# Reading a nanobody interface on a Lewinella DUF1573 protein

The target is a DUF1573 domain-containing protein from Lewinella sp. 4G2, possibly a single domain of it: MLFALLLTVISWSQQADLPVQWVGNKDVVLGTIPRGEDHTITYQFRNLTDGPLLIENVRTSCGCTSSDWEERPVAPDSFGSINVTYDSTKRGYFRKNVKVFFVGHRGGHRLSLSGFVE

The starting binder is a nanobody of 118 residues: QVQLVETGGGLVQPGGSLKLSCAASGSTVSSYIMGWYRQAPGKQRELVATMLPNGKTFSEDSVKGRFTISRDNAKNTVYLQMNSLKPEDTAVYYCNAYYVSRIRKSYWGQGTQVTVSS

In silico complex, binder last:
């Protein structure tokens, strides 16, 4: 009996193609917030690629939500961030989607922000 | 494909300056995200400066205000001007060309040693 082994030389035919790992919850719940104050949430991500990662665009679901990010490329294994600001002028429950696109990567990454404006 | 050759490293006193060059052949530097990375013994390679194809530049916080990346398209060369050098800047410095497309590809030079001796 030659080998307990085998060695299957598993060629690398499958790659995980996730460019980022999001830090913390992608779906942020603010709870009850006072009317008329801007609220800013920071979403963080870790660059899982072996090259510099750039945010191409961030889409928000309405004009009541804005986003801000630095054009600075995020180095491999480093952290980037996106600030999302909700203007709390309309009372009641809200849930807003934010979609993040990275240069050279297909598809968007969905984040959300929800709460209740008193 | 692009080939990259770094030059300009050497021994320098703290507070001194060096200008590194990264000569490229086989493709134009303006087609890539160009970067300077450094690796000190026993440490991971880290990004220090980046230039986008459109010419916009970034310096990382650890070197911000001291290192400046620049480009000469006629010579197909990228530079790193290093001022106010500190012993902690001692490392091998690598030039990187990152092609951001559906098929992402990173090209590296051989590196050039920078030693800042107190």
């Amino acid at each position: 009996m030659l080998f307990a082994l085998l060695l299957t030389v598993i060629s690398w035919s499958q790659q995980a193609d996730l460019p980022v790992q999001w830090v913390g919850n992608k779906d942020v719940v603010l709870g009850t917030i006072p009317r008329g104050e801007d609220h800013t949430i920071t979403y963080q991500f870790r660059n899982l690629t072996d090259g510099p990662l750039l945010i191409e665009n961030v889409r928000t679901s309405c004009g009541c939500t804005s986003s801000d990010w630095e054009e600075r490329p995020v180095a491999p294994d480093s952290f980037g961030s996106i600030n999302v600001t909700y203007d709390s002028t309309k009372r009641g429950y809200f849930r807003k989607n934010v979609k993040v696109f990275f240069v050279g990567h297909r598809g968007g990454h969905r984040l959300s922000l929800s709460g209740f404006v008193e | 494909q692009v080939q990259l050759v770094e030059t300009g490293g050497g021994l320098v006193q703290p507070g001194g300056s060096l200008k590194l060059s990264c000569a490229a052949s086989g493709s134009t530097v303006s087609s890539y995200i160009m970067g300077w990375y450094r690796q000190a013994p026993g440490k991971q390679r880290e990004l220090v400066a980046t230039m986008l194809p459109n010419g916009k530049t970034f310096s990382e916080d650890s070197v911000k205000g001291r290192f400046t990346i620049s480009r000469d398209n006629a010579k197909n060369t990228v530079y790193l001007q290093m001022n106010s050098l500190k012993p902690e800047d001692t490392a091998v410095y690598y030039c990187n060309a990152y092609y951001v497309s559906r098929i992402r590809k990173s090209y590296w030079g051989q590196g050039t040693q920078v030693t800042v001796s107190s």

The site is made of target loops: a stretch from Thr49 to Leu54, another from Glu71 to Ala75, and the neighborhoods of Asp17 and Val103. The nanobody meets the first two mainly with its CDR2 loop, helped by CDR1, CDR3 and the framework, and reaches the others with CDR3. Numbering runs sequentially along each chain, without an antibody scheme.

All structures and binding effects here are computed predictions, not measurements. Each mutant is made from and compared with the baseline, the best design so far.

## 1. T50H

The binder's Thr50, in CDR2, rests against the target's Pro73. Does T50H make the predicted association less stable?

Result: Yes, it becomes less stable, and the baseline stays. The mutant has no reliable modelled pose, so its contacts are unknown. A histidine ring may be too bulky for the space threonine occupies.

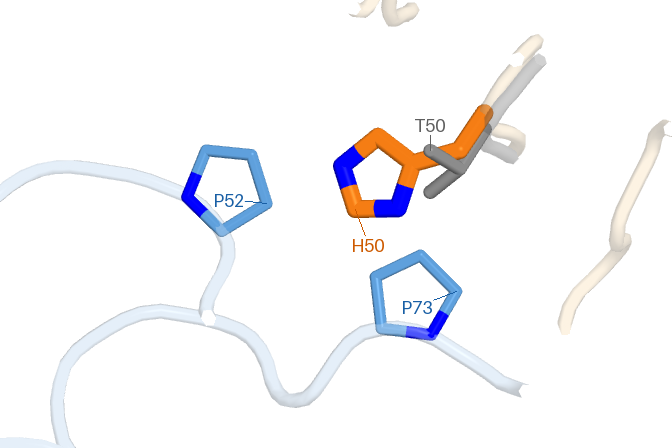
T50H beside target Pro52 and Pro73, with the old side chain gray, the new one orange and target residues blue. Here and below, any dashes link polar atoms that lie close in one sampled model; the text follows the consensus of the predictions, so the two can differ.

## 2. I33Y

Ile33, in the binder's CDR1, touches the target's Pro52. Does I33Y tend to improve or spoil predicted binding?

Result: It seems to do neither, and is not kept. Tyr33 retains Pro52 and reaches the target's Leu54. Elsewhere, binder Asp61 forms a salt bridge with target Arg72, and binder Val100 meets target Gly104. Additional contacts need not add up to a better design.

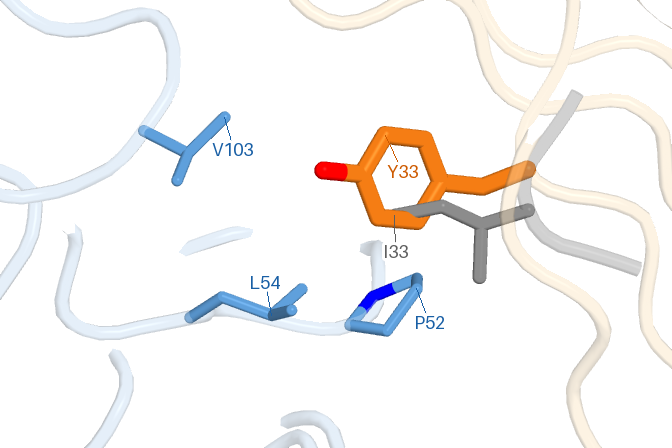
I33Y with target Pro52, Leu54 and Val103.

## 3. F58K+Y98S

The binder's Phe58, in CDR2, lies against the target's Glu71, Arg72 and Pro73, while Tyr98, in CDR3, covers the target's Gly51 and Pro52. Is predicted binding impaired by F58K+Y98S?

Result: Yes, severely, and the pair is dropped. No dependable pose emerges. Losing both aromatic rings probably removes much of the packing surface, but this mutant cannot apportion the blame.

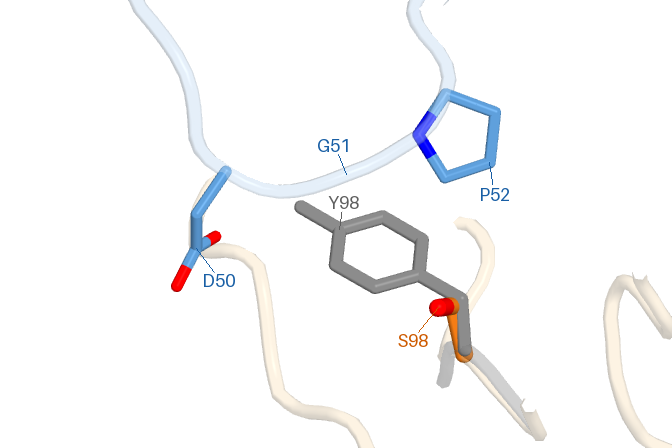
Y98S, laid onto the earlier design's pose, with target Asp50, Gly51 and Pro52.

## 4. F58L

Now the binder's Phe58 changes alone, at its seat on the target's Glu71, Arg72 and Pro73. What consequence does F58L have for predicted binding?

Result: Binding becomes weaker, so Phe58 stays. The mutant cannot be placed on the target with confidence. Leucine is still hydrophobic, which suggests that the size or flat shape of the ring matters too.

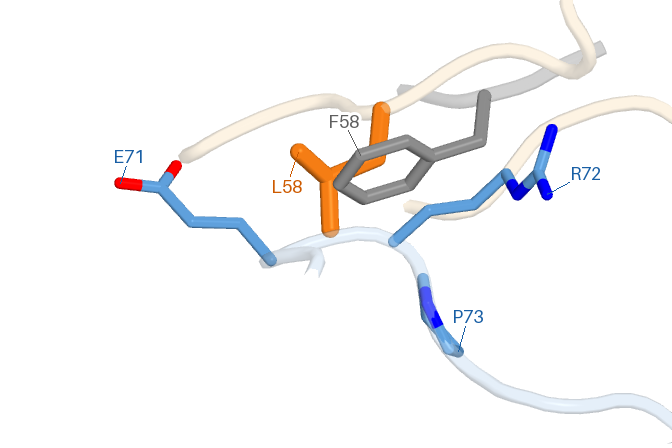
F58L with target Glu71, Arg72 and Pro73.

## 5. T50F

Return to the binder's Thr50, next to the target's Pro73. Does T50F make the modelled association less stable?

Result: Yes, stability falls, and threonine remains. Again the pose is uncertain. Since a polar ring and a nonpolar ring both do worse here, crowding is a likelier explanation than polarity.

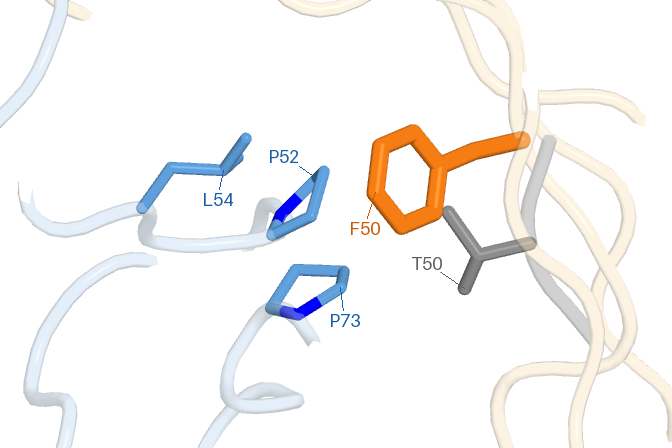
T50F with target Pro52, Leu54 and Pro73.

## 6. L52F

Leu52, in the binder's CDR2, contacts the target's Leu54. Would you expect L52F to improve or spoil binding?

Result: It improves predicted binding greatly, and this mutant becomes the baseline. Phe52 touches the target's Pro52, Leu54, Pro73 and Val103. The ring seems to fill a hydrophobic patch where several loops meet, which leucine only partly covers.

The pose also shifts. Binder Asn54 now meets target Val103, and binder Lys56 and Phe58 reach target Leu54. In exchange, the binder's Leu47 leaves Ala75, its Thr50 leaves Pro73 and its Phe58 leaves Glu71.

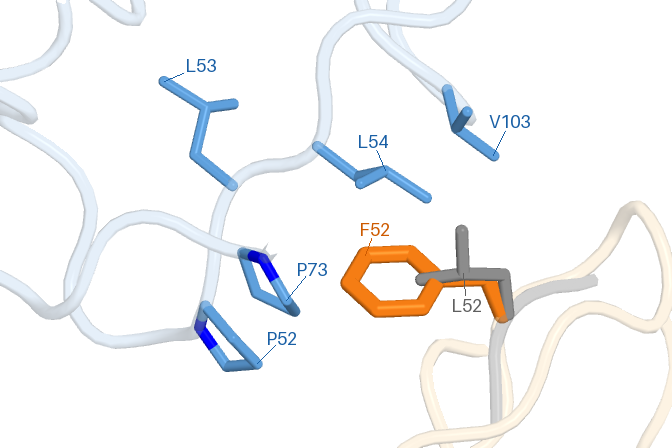
L52F, with the old binder laid onto the new pose, among target Pro52, Leu53, Leu54, Pro73 and Val103.

## 7. R104Y

In this pose the binder's Arg104, in CDR3, hydrogen-bonds to the backbone of the target's Ala16 and Leu18 and leans on Thr49. Is predicted binding impaired by R104Y?

Result: Not at all; it is enhanced, and the replacement joins the baseline. Tyr104 lies against the target's Asp17, Pro19, Thr49 and His105, and hydrogen-bonds to His105, although binder Ile33 loses target Pro52. A rigid ring with a polar tip plausibly suits this partly polar surface better than a flexible, charged chain.

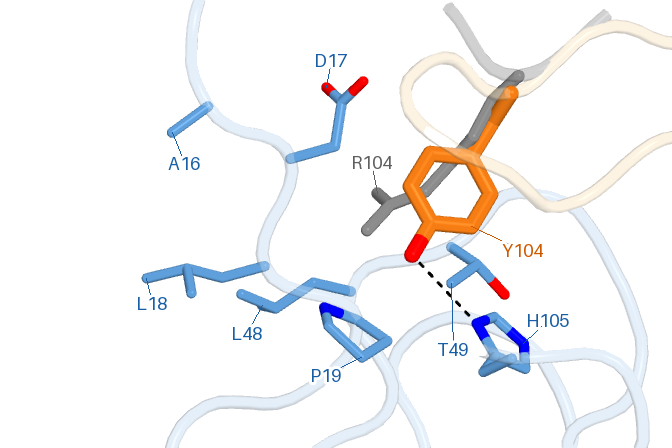
R104Y with target Ala16, Asp17, Leu18, Pro19, Thr49 and His105.

## 8. Y98Q

The binder's Tyr98 now spans the target's Thr49, Asp50 and Gly51, with a hydrogen bond to the Asp50 backbone. What does Y98Q do to predicted binding?

Result: Binding becomes much weaker, and Tyr98 is retained. Gln98 only grazes the target's Asp50, Gly51 and Pro52. Binder Tyr104 gains target Asp50 but loses Pro19 and all contact with His105. The ring at 98 probably both covers this loop and helps position the rest of CDR3.

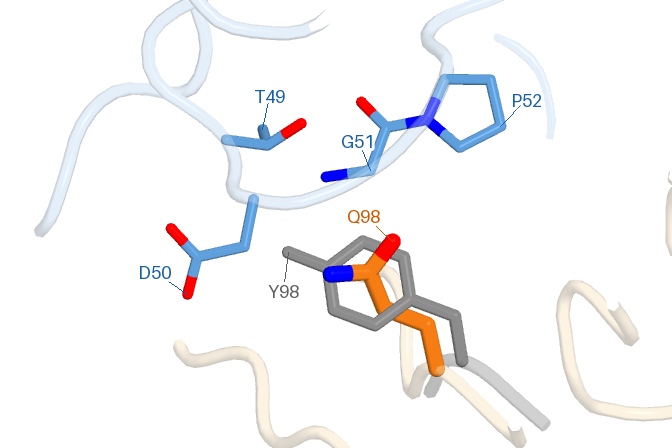
Y98Q with target Thr49, Asp50, Gly51 and Pro52.

## 9. F58Y

The binder's Phe58 currently sits on the target's Leu54 and Pro73. Does F58Y, which adds just a hydroxyl, destabilize the predicted association?

Result: Yes, sharply, and the baseline is unchanged. With no trustworthy pose, the cause is uncertain. The hydroxyl may lack room or a hydrogen-bond partner; being aromatic is apparently not enough here.

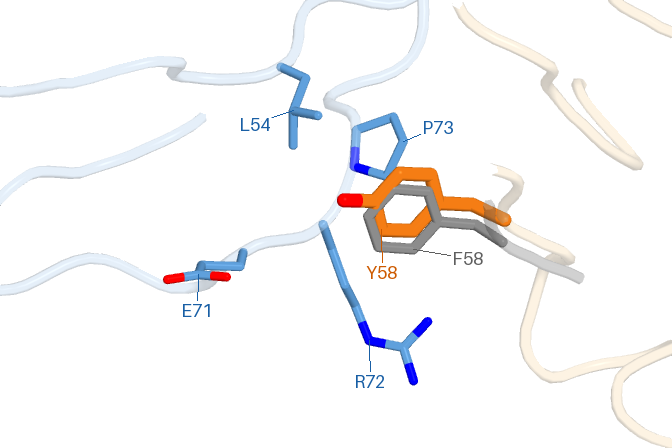
F58Y with target Leu54, Glu71, Arg72 and Pro73.

## 10. P53M

Pro53, in the binder's CDR2, only brushes the target's Val103 and Gly104. Does P53M tend to help or harm predicted binding?

Result: It seems to do neither, so proline stays. Met53 settles against target Gly104 and binder Phe52 gains target Leu53, but binder Tyr104 loses its hydrogen bond to His105. These changes may roughly cancel.

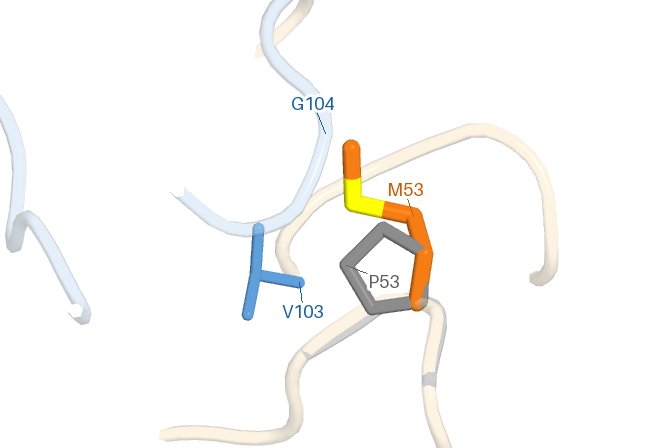
P53M with target Val103 and Gly104.

## 11. I103Y+Y104S

In the binder's CDR3, Ile103 makes no lasting target contact, while Tyr104 touches the target's Asp17, Pro19, Thr49 and His105 and hydrogen-bonds to the last. Is modelled binding impaired by I103Y+Y104S?

Result: Yes, it is impaired, and neither replacement is kept. Neither new side chain holds a steady contact, though binder Ile33 regains target Pro52. The lost ring at 104 is the natural suspect, and a tyrosine next door does not appear to stand in for it, but the two effects are not separated.

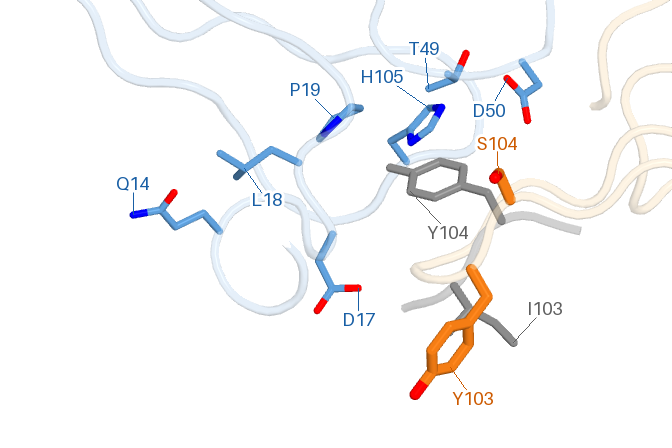
I103Y+Y104S with target Asp17, Pro19, Thr49 and His105.

## 12. F58L

This replacement returns on a different baseline, in which the binder's Phe58 contacts the target's Leu54 and Pro73. What consequence does F58L now have for predicted binding?

Result: Binding becomes far weaker, and Phe58 stays. The pose shifts, leaving Leu58 against target Arg72. Binder Phe52 loses the target's Pro52 and Pro73, and binder Asn54 loses Val103; the binder's Thr50 and Tyr98 pick up Pro73 and Pro52, respectively. Phe58 thus seems to support the pose in which Phe52 fits its patch.

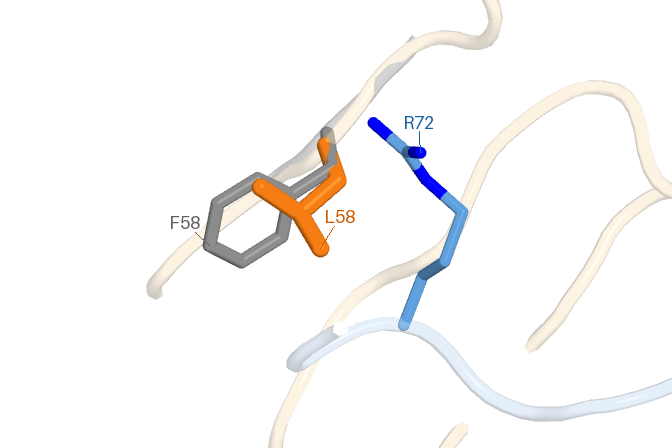
F58L, with the old binder laid onto the new pose, beside target Arg72.

## 13. R102K+Y104V

The binder's Arg102, in CDR3, makes glancing contact with the target's Asp17, and Tyr104 lies among the target's Asp17, Pro19, Thr49 and His105. Does R102K+Y104V make the predicted association less stable?

Result: Yes, much less stable, and the pair is discarded. In a shifted pose, Lys102 forms a backbone-to-backbone hydrogen bond with target Ala16, while Val104 merely skims the target's Trp12, Gln14 and Ala16. Binder Val100 loses target Gly104. This again points toward a need for tyrosine's reach at 104, although R102K may contribute.

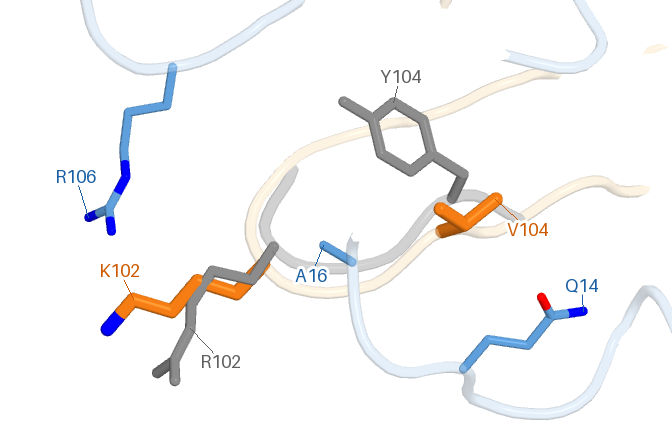
R102K+Y104V, with the old binder laid onto the new pose, near target Gln14, Ala16 and Arg106.

## 14. F52V

The binder's Phe52 contacts the target's Pro52, Leu54, Pro73 and Val103. Would F52V improve or spoil predicted binding?

Result: It spoils it badly, so phenylalanine is kept. The mutant yields no convincing pose. Valine is presumably too short to bridge these loops, consistent with leucine also trailing phenylalanine here.

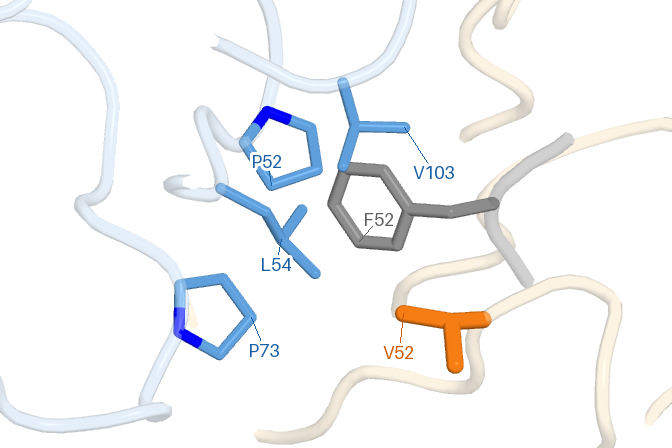
F52V with target Pro52, Leu54, Pro73 and Val103.

## 15. Y99D+S101R

Neither Tyr99 nor Ser101, both in the binder's CDR3, keeps a steady hold on the target. Is predicted binding impaired by Y99D+S101R?

Result: No, it is enhanced, and both replacements enter the baseline. Asp99 has no steady contact either, and Arg101 only lightly touches the target's Gly104 and Arg106. The contacts do not explain the gain. An effect on loop shape is possible, and neither replacement can be credited alone.

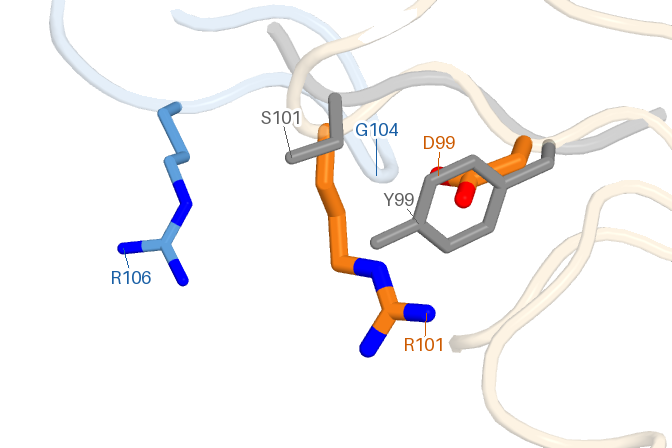
Y99D+S101R with target Gly104 and Arg106.

## 16. Y98R

The binder's Tyr98 covers the target's Thr49, Asp50 and Gly51 and hydrogen-bonds to the Asp50 backbone. What consequence does Y98R have for predicted binding?

Result: Binding becomes weaker, and tyrosine stays. Arg98 keeps the backbone hydrogen bond, touches Asp50 and Gly51, and adds a salt bridge to Asp50, but gives up Thr49. Binder Phe52 gains target Leu53, and binder Ile103 gains Leu18 and Pro19. However, binder Lys56 loses its salt bridge to Glu71, and Tyr104, as in Y98Q, loses His105. A new charge pair apparently cannot replace the ring's support of the surrounding interface.

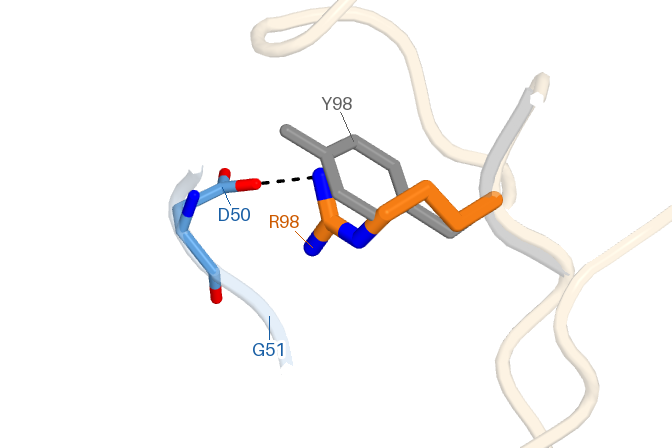
Y98R, with the old binder laid onto the new pose, beside target Asp50 and Gly51.

## What this target wants

The best design carries L52F+Y99D+S101R+R104Y and is predicted to bind far better than the start, with a confidently modelled interface: QVQLVETGGGLVQPGGSLKLSCAASGSTVSSYIMGWYRQAPGKQRELVATMFPNGKTFSEDSVKGRFTISRDNAKNTVYLQMNSLKPEDTAVYYCNAYDVRRIYKSYWGQGTQVTVSS

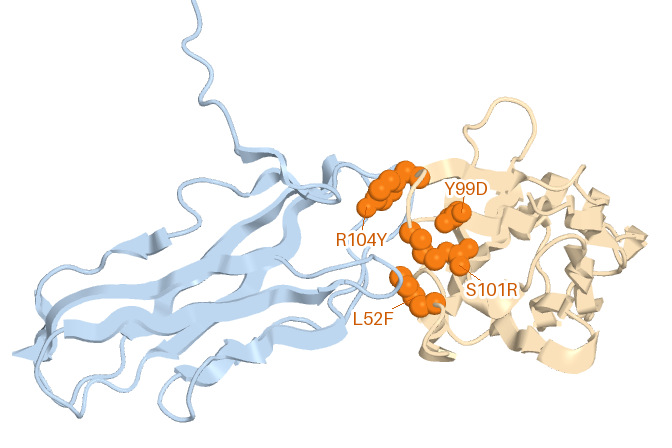
The whole final complex, with the target pale blue, the binder pale orange and the side chains that differ from the start as orange spheres.

The predictions favor an interface carried by aromatic side chains. In CDR2, they favor phenylalanine at 52, bridging the target's Pro52, Leu54, Pro73 and Val103, and phenylalanine at 58, over Leu54 and Pro73. In CDR3, they favor tyrosines that combine packing with a hydrogen bond: Tyr98 along the target's Thr49 to Gly51, and Tyr104 against Thr49 and His105.

Around this core, binder Lys56 and Asp61 pair with target Glu71 and Arg72. Binder Lys64 and Arg102 remain near the like charges of target Arg72 and Arg106, with untested cost. Asp99 and Arg101 are favored as a pair, while the replacements tried at 33 and 53 make little difference.

The predictions argue against rings at 50, smaller aliphatic side chains at 52 or 58, a hydroxyl on the ring at 58, and flexible polar or charged chains at 98. Small residues at 104 also fare poorly, though only tested alongside other replacements. Above all, they favor a ring that fits its particular patch over simply adding contacts.